Biochemist: The target is a Knr4/Smi1-like domain-containing protein from Bacteroidota, and the binder is a nanobody. Here are both chains, numbered sequentially from the first residue shown.
Target sequence: MNLLSQHLQFITKKSDHETLNKRFQTRYSYLPDDYLAFLKTYSLLTNQSDTTWFNSIADFNETNDENDFKWNEFEIQSLDAFDGDVEIEQEVKNFWNKHIPIILSVKKGYSYFAINVSEENFGKIYYGDEPEFEEAVLVSNSFTSFIEAIQNKSLKKEYLDLF
Starting nanobody: QVQLVESGGGLVRTGGSLRLSCAASGSISRIIIVKWYRQAPGLQREWIATIGFRGLVEYASSVEGRFTGSRENEETVYLYLNNLEPEDTAVYYCEVEDPRLGVSYWGQGTQVTVSS

Predicted complex (target, then binder):
């Protein structure tokens, strides 16, 4: 649904027909259909200050030039913080194998929204922030409901203020 | 403490070009938001561009199409001034915002003078 750009004054660019690459699809073999349809709609979707953005197919494919702040930056930071602790490193990897970061924010510190792709929680939307990124909380039961809640401004004020 | 230094200003003829830079040093690891302003003598400071965290640039209508902003790295951004006109004569300032801390930093400004 294209109303996000109209109601929240997001900066948008329509899709360039890029598809998710093999590396991404090997890690995340199945995506919720509503998220996948949305992902194919925009090549750029960000707030006015470019401090909160939806990860694009190009971001996931890592074809957006030499930007050091990657789609999986928070996984990288968590692994770096626990370097040498194999058990915790595996827990971090297990978390991110089940959670695709769909929105990243630097507006009020580092935070994200992610879509869960595990069988048990498939399609649910979670929120996390620094310093313990993997201590995520449930925000919505589906991507569609999450987008509707953003549009209707029915999310917690804390989340809405990121946009 | 964070220090910002604007540079690249100077005297140029109408139609000329300049590259301004805004460089941060000190206790800042990454520039989050950079805003460019200019102030002509006797006028209020005018916002002209915002360079976002990932390099997306928003421009004021007065400079759109002539000015181009870019992010060089984590600590430096550029503003390219093309097709300069005498009306562009001003002191140009950068402001770096760090929304994590709720603070802004300003540089001292760099003079741009466009002669006929």
């Amino acid at each position: 649904m294209n109303l996000l750009s109209q109601h929240l004054q997001f900066i948008t660019k329509k899709s360039d027909h890029e598809t998710l690459n093999k590396r991404f699809q090997t890690r995340y073999s199945y995506l919720p259909d509503d998220y996948l349809a949305f992902l194919k709609t925009y090549s750029l979707l960000t707030n006015q200050s470019d401090t909160t953005w939806f990860n694009s197919i190009a971001d996931f494919n890592e074809t957006n030039d030499e930007n050091d702040f990657k789609w999986n930056e928070f996984e990288i930071q968590s692994l770096d913080a626990f370097d040498g602790d194999v058990e915790i490193e595996q827990e971090v990897k297990n978390f991110w194998n089940k959670h695709i970061p769909i929105i990243l924010s630097v507006k009020k510190g580092y935070s994200y929204f992610a879509i869960n792709v595990s069988e048990e929680n498939f399609g649910k939307i979670y929120y996390g922030d620094e310093p313990e990124f993997e201590e995520a909380v449930l925000v919505s039961n589906s991507f569609t409901s999450f987008i509707e809640a953003i549009q209707n401004k029915s999310l917690k004020k804390e989340y809405l203020d990121l946009f | 403490q964070v220090q910002l230094v604007e540079s690249g200003g100077g005297l140029v003829r109408t139609g000329g070009s300049l590259r301004l830079s805004c460089a941060a040093s000190g206790s800042i690891s990454r520039i989050i938001i950079v805003k460019w302003y200019r102030q002509a003598p006797g006028l209020q400071r005018e916002w002209i561009a915002t360079i976002g965290f990932r390099g997306l640039v928003e421009y004021a209508s007065s400079v759109e199409g002539r000015f181009t902003g870019s992010r060089e790295n984590e600590e430096t951004v550029y503003l390219y001034l093309n097709n300069l006109e005498p009306e562009d004569t001003a002191v140009y300032y950068c402001e770096v915002e760090d929304p994590r801390l709720g603070v802004s930093y300003w540089g001292q400004g760099t003079q741009v003078t466009v002669s006929s």
How does this starting design sit?

Structural biologist: Mostly through CDR2. The binder's Phe53 lies against the target's Trp53, Phe69 and Val106. Its neighbour Arg54 touches Trp53, forms salt bridges with Asp50 and Asp59, and makes a backbone hydrogen bond to Asp50. Leu56 rests on Ile11 and Asp50. From CDR1, Ile33 meets Thr51. From CDR3, Pro99 meets Lys107, while Arg100 touches Gly109 and Tyr110 and forms a salt bridge with Glu130. All of this is computed: the complexes are models, and the effects on binding are predictions scored from those modelled interfaces, not measurements. Each mutant is compared with the best design so far, and a substitution is carried forward only if it is predicted to do better.

Biochemist: Take F53Y first, in CDR2. What does it do to binding?

Structural biologist: Decline, by prediction. Phe53 sits among the target's Trp53, Phe69 and Val106, and the model finds no reliable placement for the tyrosine mutant. Tyrosine keeps the ring but adds a hydroxyl, which probably suits this apolar contact less well.

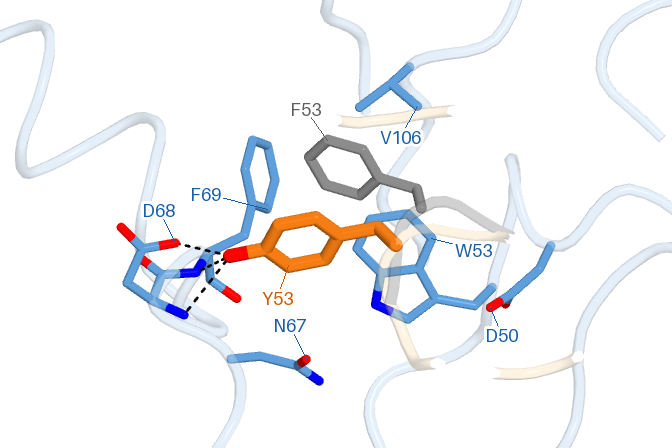
Close-up of F53Y near the target's Asp50, Trp53, Phe69 and Val106, with the old side chain gray, the new one orange and the target's residues blue. These views use one predicted model apiece and draw its polar contacts as dashes; the text counts only contacts that most of the models share.

Biochemist: Now F53L, which keeps the position apolar but removes the ring. How does it fare against the best design so far?

Structural biologist: It is predicted to fare worse. Phenylalanine's contacts with Trp53, Phe69 and Val106 have no dependable replacement in the model. Leucine is greasy enough, so the likely loss is the aromatic ring beside two aromatic target residues.

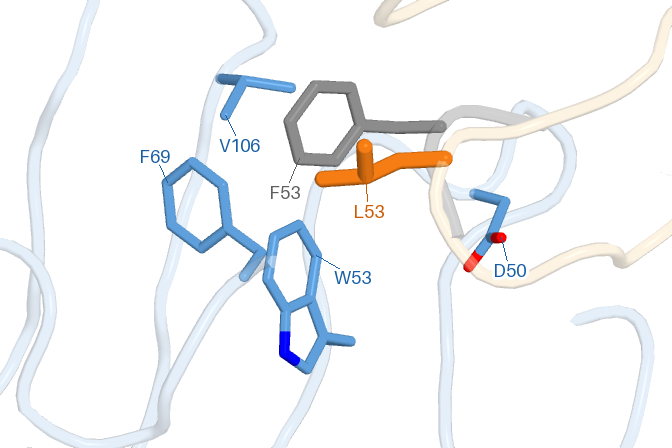
Close-up of F53L near the target's Asp50, Trp53, Phe69 and Val106.

Biochemist: Does F53N, a small polar amide at the same place, sacrifice binding strength?

Structural biologist: Yes, some predicted strength is lost. Again the contacts with Trp53, Phe69 and Val106 are the ones at stake, and the mutant's own pose is too uncertain to read. A polar amide is presumably a poor partner for that apolar patch.

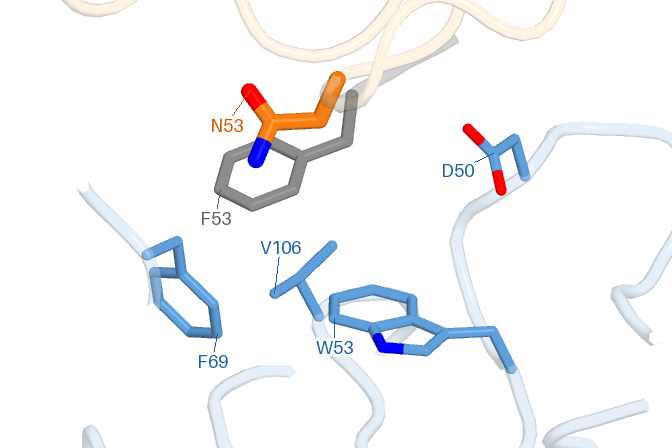
Close-up of F53N, laid onto the earlier design's pose, near the target's Asp50, Trp53, Phe69 and Val106.

Biochemist: Moving to CDR1, is I32L tolerated without loss of affinity?

Structural biologist: No, the model expects affinity to drop. Ile32 only grazes the target's Thr51 and Val106, and the leucine mutant gives no trustworthy pose. The two side chains are equally apolar and differ only in shape, so the contacts don't really explain the result.

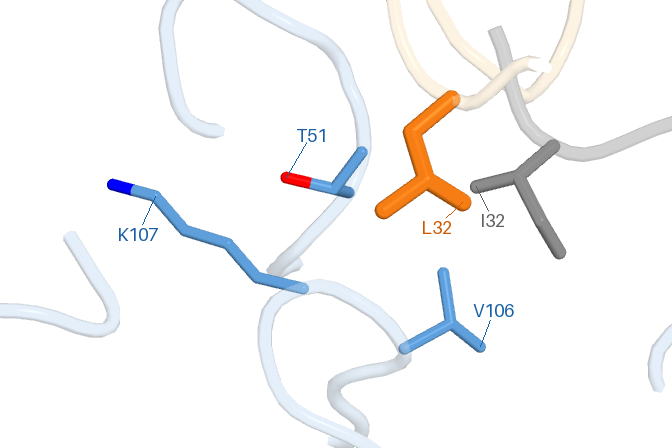
Close-up of I32L near the target's Thr51, Val106 and Lys107.

Biochemist: Back in CDR2, G55K puts a long, positively charged side chain where there was none. Better, worse or the same?

Structural biologist: Better, by prediction, so Lys55 is carried forward. Gly55 made only slight contact with the target's Asp50, whereas Lys55 reaches Glu66 and forms a salt bridge with it. Elsewhere, the binder's Arg30 now touches Tyr110 and pairs with Glu130, and Ile32 rests on Val106. There are costs: Arg54 loses its backbone hydrogen bond to Asp50 and its salt bridge with Asp59, and Leu56 leaves Ile11. A positive charge facing an acidic residue is the likely benefit.

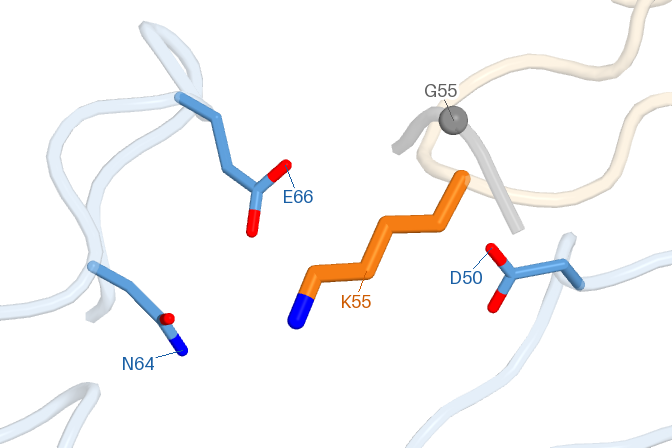
Close-up of G55K near the target's Asp50, Asn64 and Glu66.

Biochemist: With Lys55 in place, position 53 comes up again as F53P. A verdict on its effect?

Structural biologist: Decline, again as a prediction. Phe53 still covers Trp53, Phe69 and Val106, and the model cannot place the proline mutant with confidence. Proline is apolar but smaller and not aromatic, so it probably fills the patch less well.

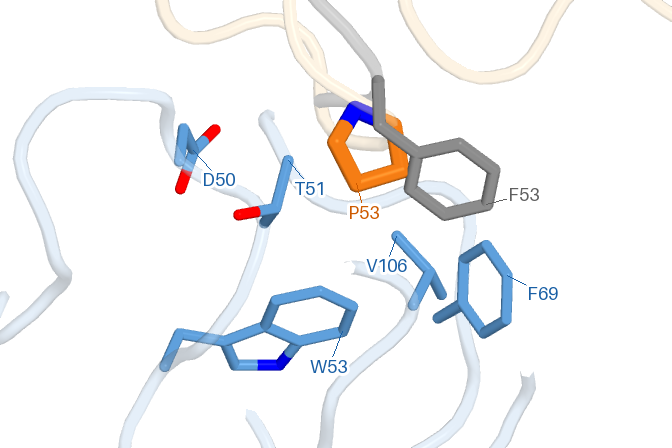
Close-up of F53P near the target's Asp50, Thr51, Trp53, Phe69 and Val106.

Biochemist: And F53S, with a small hydroxyl-bearing side chain? How does that mutant compare?

Structural biologist: It is predicted to fare far worse. Serine is both small and polar, so it likely offers little to Trp53, Phe69 and Val106 in place of the ring. No clear pose emerges to show what it touches instead.

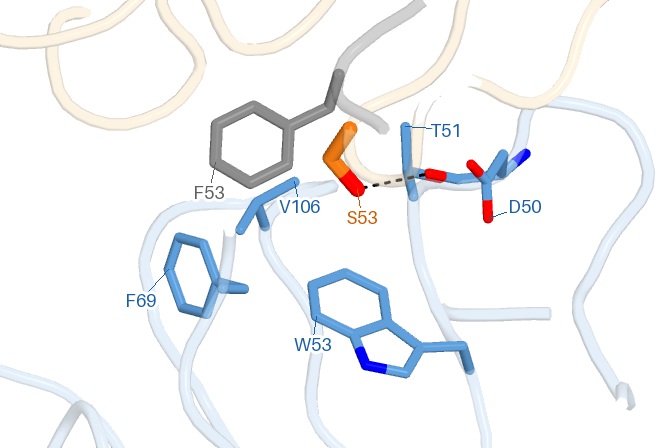
Close-up of F53S near the target's Asp50, Thr51, Trp53, Phe69 and Val106.

Biochemist: Does F53E, which brings a negative charge to that spot, sacrifice strength?

Structural biologist: Yes, a great deal of it, the model predicts. The phenylalanine's apolar contacts are given up for a charged group, and Asp50 and Asp68 make this side of the target acidic already. Repulsion is a reasonable inference, though the mutant's pose is too unsure to confirm it.

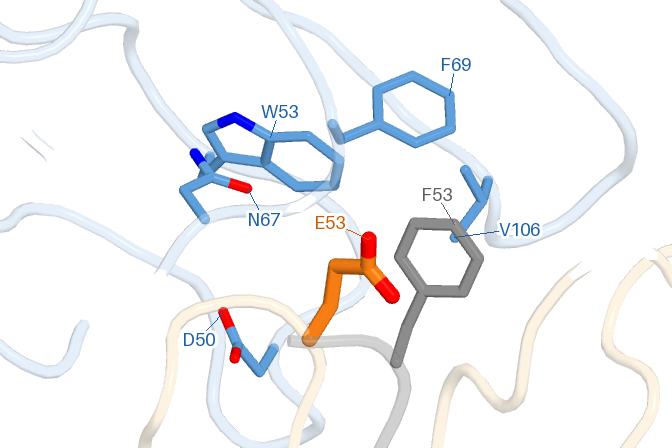
Close-up of F53E near the target's Asp50, Trp53, Asn67, Phe69 and Val106.

Biochemist: Next door, R54Y trades a charged side chain for an aromatic one. Is it tolerated without loss of affinity?

Structural biologist: Yes, and predicted affinity even improves, so Tyr54 is carried forward. Arg54 had touched the target's Asp50 and Trp53, with a salt bridge to Asp50. Tyr54 lies against Leu44, Trp53 and Asp59, hydrogen-bonds to Asp59, and makes backbone hydrogen bonds with Asp50, as Phe53 now does too. Lys55 gives up Glu66 for Leu44, and Leu56 loses Ser49. Tyrosine probably gains by joining an aromatic ring to a hydroxyl.

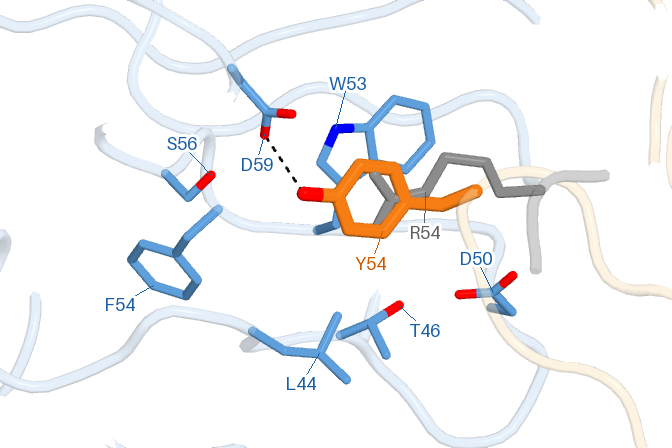
Close-up of R54Y near the target's Leu44, Asp50, Trp53 and Asp59.

Biochemist: Y54F then tests that hydroxyl by removing it alone. Better, worse or the same?

Structural biologist: Far worse, by prediction. Phenylalanine keeps the ring that met Leu44 and Trp53 but cannot make the side-chain hydrogen bond to Asp59. That missing bond is the likeliest cause, although the model offers no firm pose for the mutant.

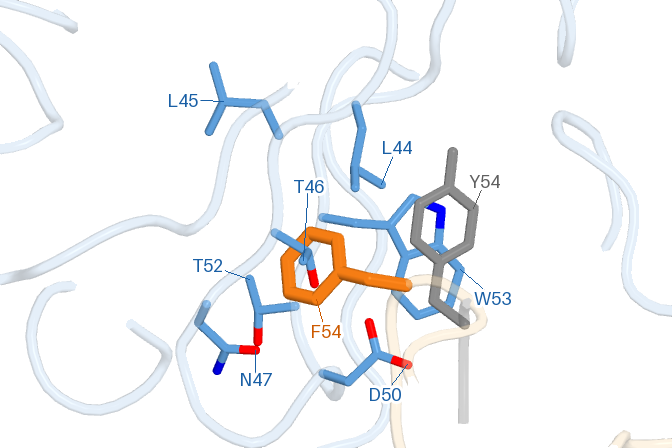
Close-up of Y54F, laid onto the earlier design's pose, near the target's Leu44, Asp50 and Trp53.

Biochemist: Y54Q does the reverse, keeping polarity and dropping the ring. In a word?

Structural biologist: Decline, and a large one as modelled. Glutamine can still hydrogen-bond in principle, but it has no ring to set against Trp53 and Leu44, which is probably what hurts. Its actual contacts remain unresolved.

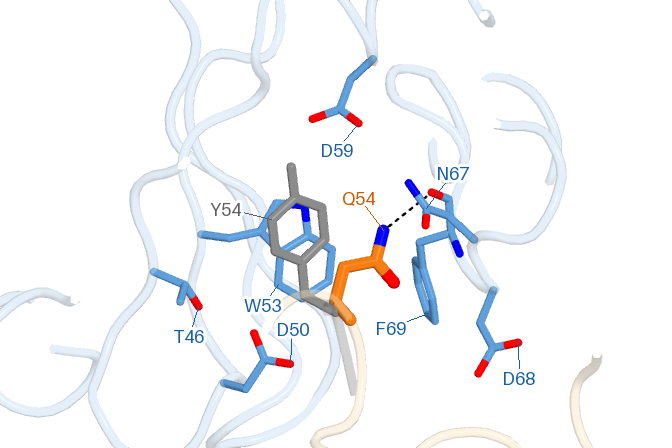
Close-up of Y54Q near the target's Asp50, Trp53 and Asp59.

Biochemist: In CDR3, P99Y swaps a compact residue for a bulky aromatic. How does it fare?

Structural biologist: Far worse than the best design so far, on the predictions. By this stage Pro99 has only a light contact with the target's Lys107. The tyrosine may simply be too large for the space, but without a dependable pose that stays a guess.

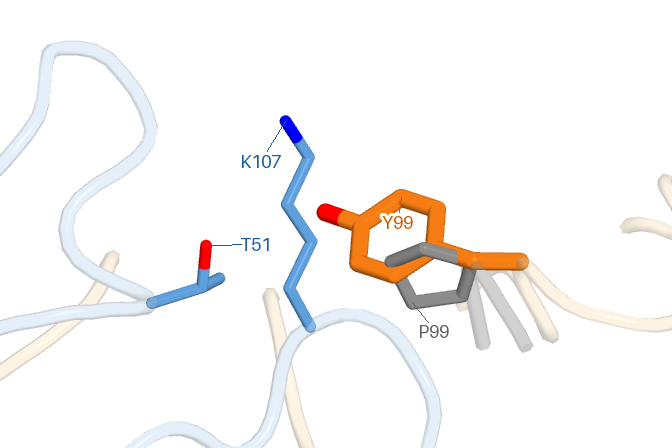
Close-up of P99Y, laid onto the earlier design's pose, near the target's Thr51 and Lys107.

Biochemist: Does Y54I, a purely apolar choice at 54, sacrifice binding strength?

Structural biologist: Yes, heavily, by prediction. Here the new contacts can be read. Ile54 touches Trp53 and Val106 and keeps a backbone hydrogen bond to Asp50, but Leu44 and Asp59 are lost. The whole pose shifts: Lys55 moves onto Trp53, and Arg30 loses both Tyr110 and its salt bridge with Glu130. Isoleucine has neither ring nor hydroxyl, which likely explains much of the drop.

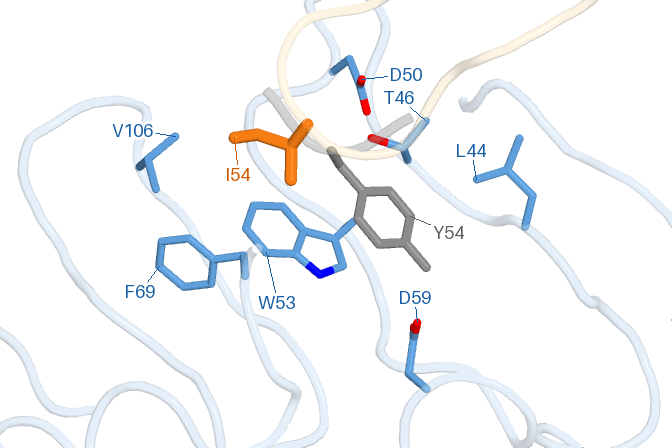
Close-up of Y54I near the target's Leu44, Asp50, Trp53, Asp59 and Val106.

Biochemist: Is I31L, a subtle change of shape in CDR1, tolerated without loss of affinity?

Structural biologist: Yes, and affinity is predicted to improve, so Leu31 is carried forward. The contacts don't say why. Neither Ile31 nor Leu31 holds any steady contact with the target, and the only recorded difference is that the binder's Glu74 no longer touches Phe69.

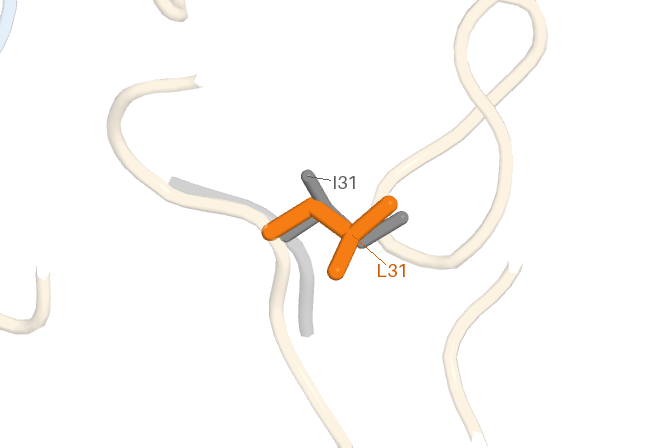
Close-up of I31L, where no target residue is close enough to be drawn.

Biochemist: G52N adds a polar side chain at the start of this CDR2 stretch. Better, worse or the same?

Structural biologist: Far worse, the model predicts. Gly52 just brushes the target's Asp50, and the asparagine mutant yields no convincing pose. The added bulk may be unwelcome so close to the target.

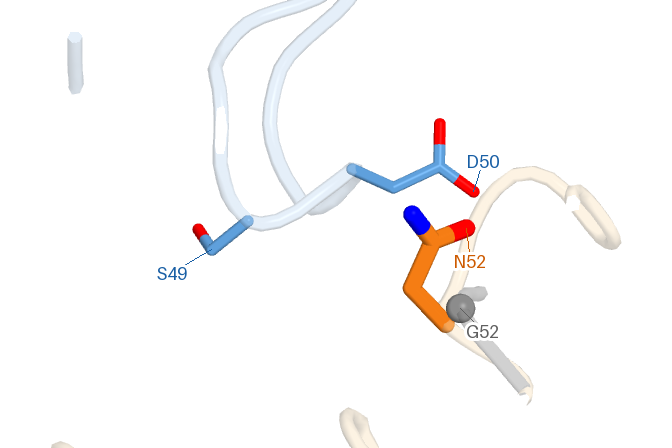
Close-up of G52N, laid onto the earlier design's pose, near the target's Ser49 and Asp50.

Biochemist: K55G restores the starting glycine, now beside Tyr54. One word?

Structural biologist: Decline, and a steep one by prediction. Lys55 lies along the target's Leu44 and makes a backbone hydrogen bond to Asp50. Glycine has no side chain to cover Leu44 and no positive charge for these acidic surroundings, a plausible reason for the loss. The mutant's pose is not reliable enough to say more.

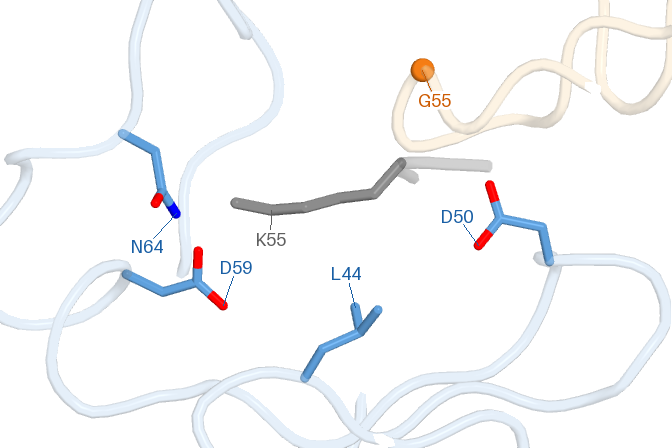
Close-up of K55G, laid onto the earlier design's pose, near the target's Leu44, Asp50, Asp59 and Asn64.

Biochemist: How does L56K, a second lysine right after the first, compare with the best design so far?

Structural biologist: It is predicted to fare worse. Leu56 touches Ile11, Thr46 and Asp50 and makes a backbone hydrogen bond to Asp50. Lys56 keeps most of this and adds a side-chain hydrogen bond to the backbone of Gln48, but loses Thr46. Presumably a charged chain suits the contact with Ile11 less well than leucine, and the new bond doesn't make up for it.

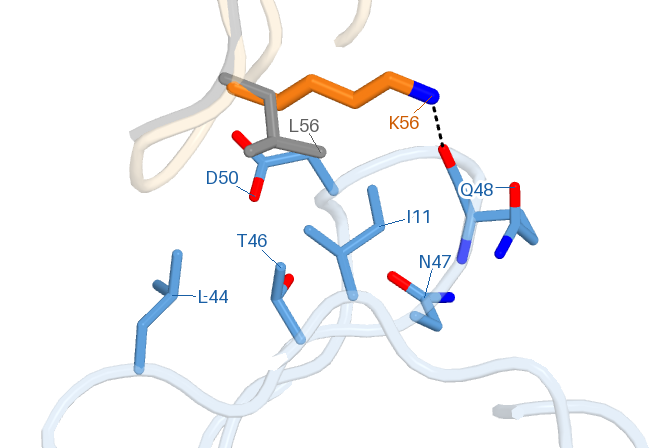
Close-up of L56K near the target's Ile11, Thr46, Gln48 and Asp50.

Biochemist: Y54R returns the starting arginine, this time beside Lys55 and Leu31. Does it sacrifice strength?

Structural biologist: Yes, a lot of it, by prediction. Arg54 regains salt bridges with Asp50 and Asp59 and still touches Trp53. But contact with Leu44 goes, for Tyr54 and Lys55 alike, and Phe53 loses its backbone hydrogen bonds with Asp50. The charge pairs apparently don't compensate for the tyrosine.

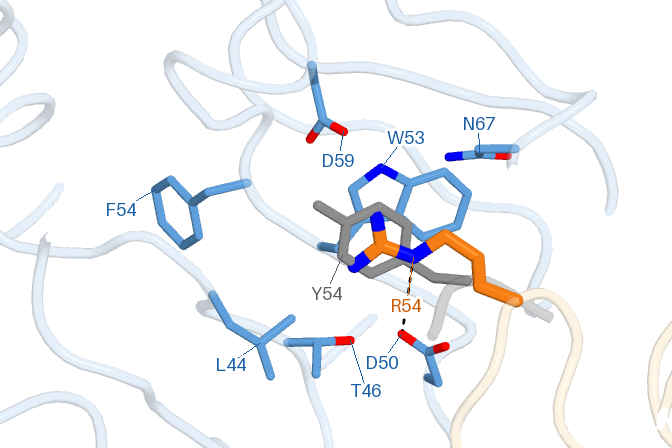
Close-up of Y54R near the target's Leu44, Asp50, Trp53 and Asp59.

Biochemist: Which design stands at the end, and how does it compare with the start?

Structural biologist: The one carrying I31L + R54Y + G55K, predicted to bind far better than the starting design, with a confidently modelled interface. Whether it binds in reality is unknown.
Final nanobody: QVQLVESGGGLVRTGGSLRLSCAASGSISRLIIVKWYRQAPGLQREWIATIGFYKLVEYASSVEGRFTGSRENEETVYLYLNNLEPEDTAVYYCEVEDPRLGVSYWGQGTQVTVSS

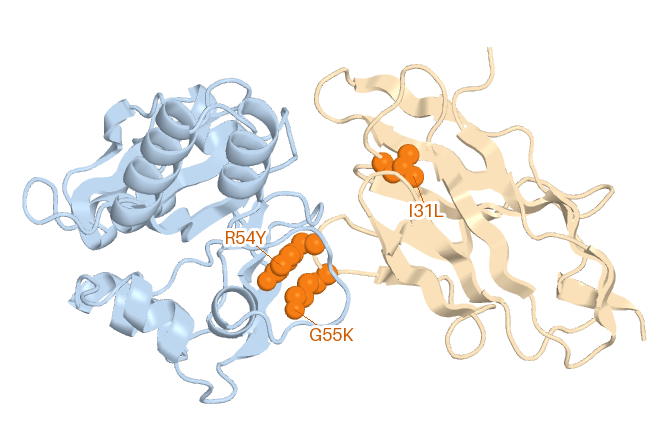
The whole final complex, target pale blue and binder pale orange, with the side chains that differ from the start shown as orange spheres.

Biochemist: So what does this target want from a binder?

Structural biologist: The predictions favor a CDR2 that pairs aromatic side chains with a positive charge.

At 53, keep phenylalanine for the patch of Trp53, Phe69 and Val106. All six replacements are predicted to be worse, with serine and glutamate the most damaging.

At 54, use tyrosine, whose ring and hydroxyl both seem to matter: phenylalanine, glutamine, isoleucine and arginine all fall far behind.

At 55, lysine beats glycine whether arginine or tyrosine sits at 54, though its contacts differ between the two. At 56, leucine is favored over lysine against Ile11.

Avoid adding bulk at Gly52 or Pro99, where the one larger residue tried at each is predicted to be far worse. In CDR1, isoleucine is preferred at 32 and leucine at 31, for reasons the contacts leave open. Arg30 and Arg100 both form salt bridges with Glu130 in the final model, which makes them sensible to keep, but neither has been varied, so their importance is an inference.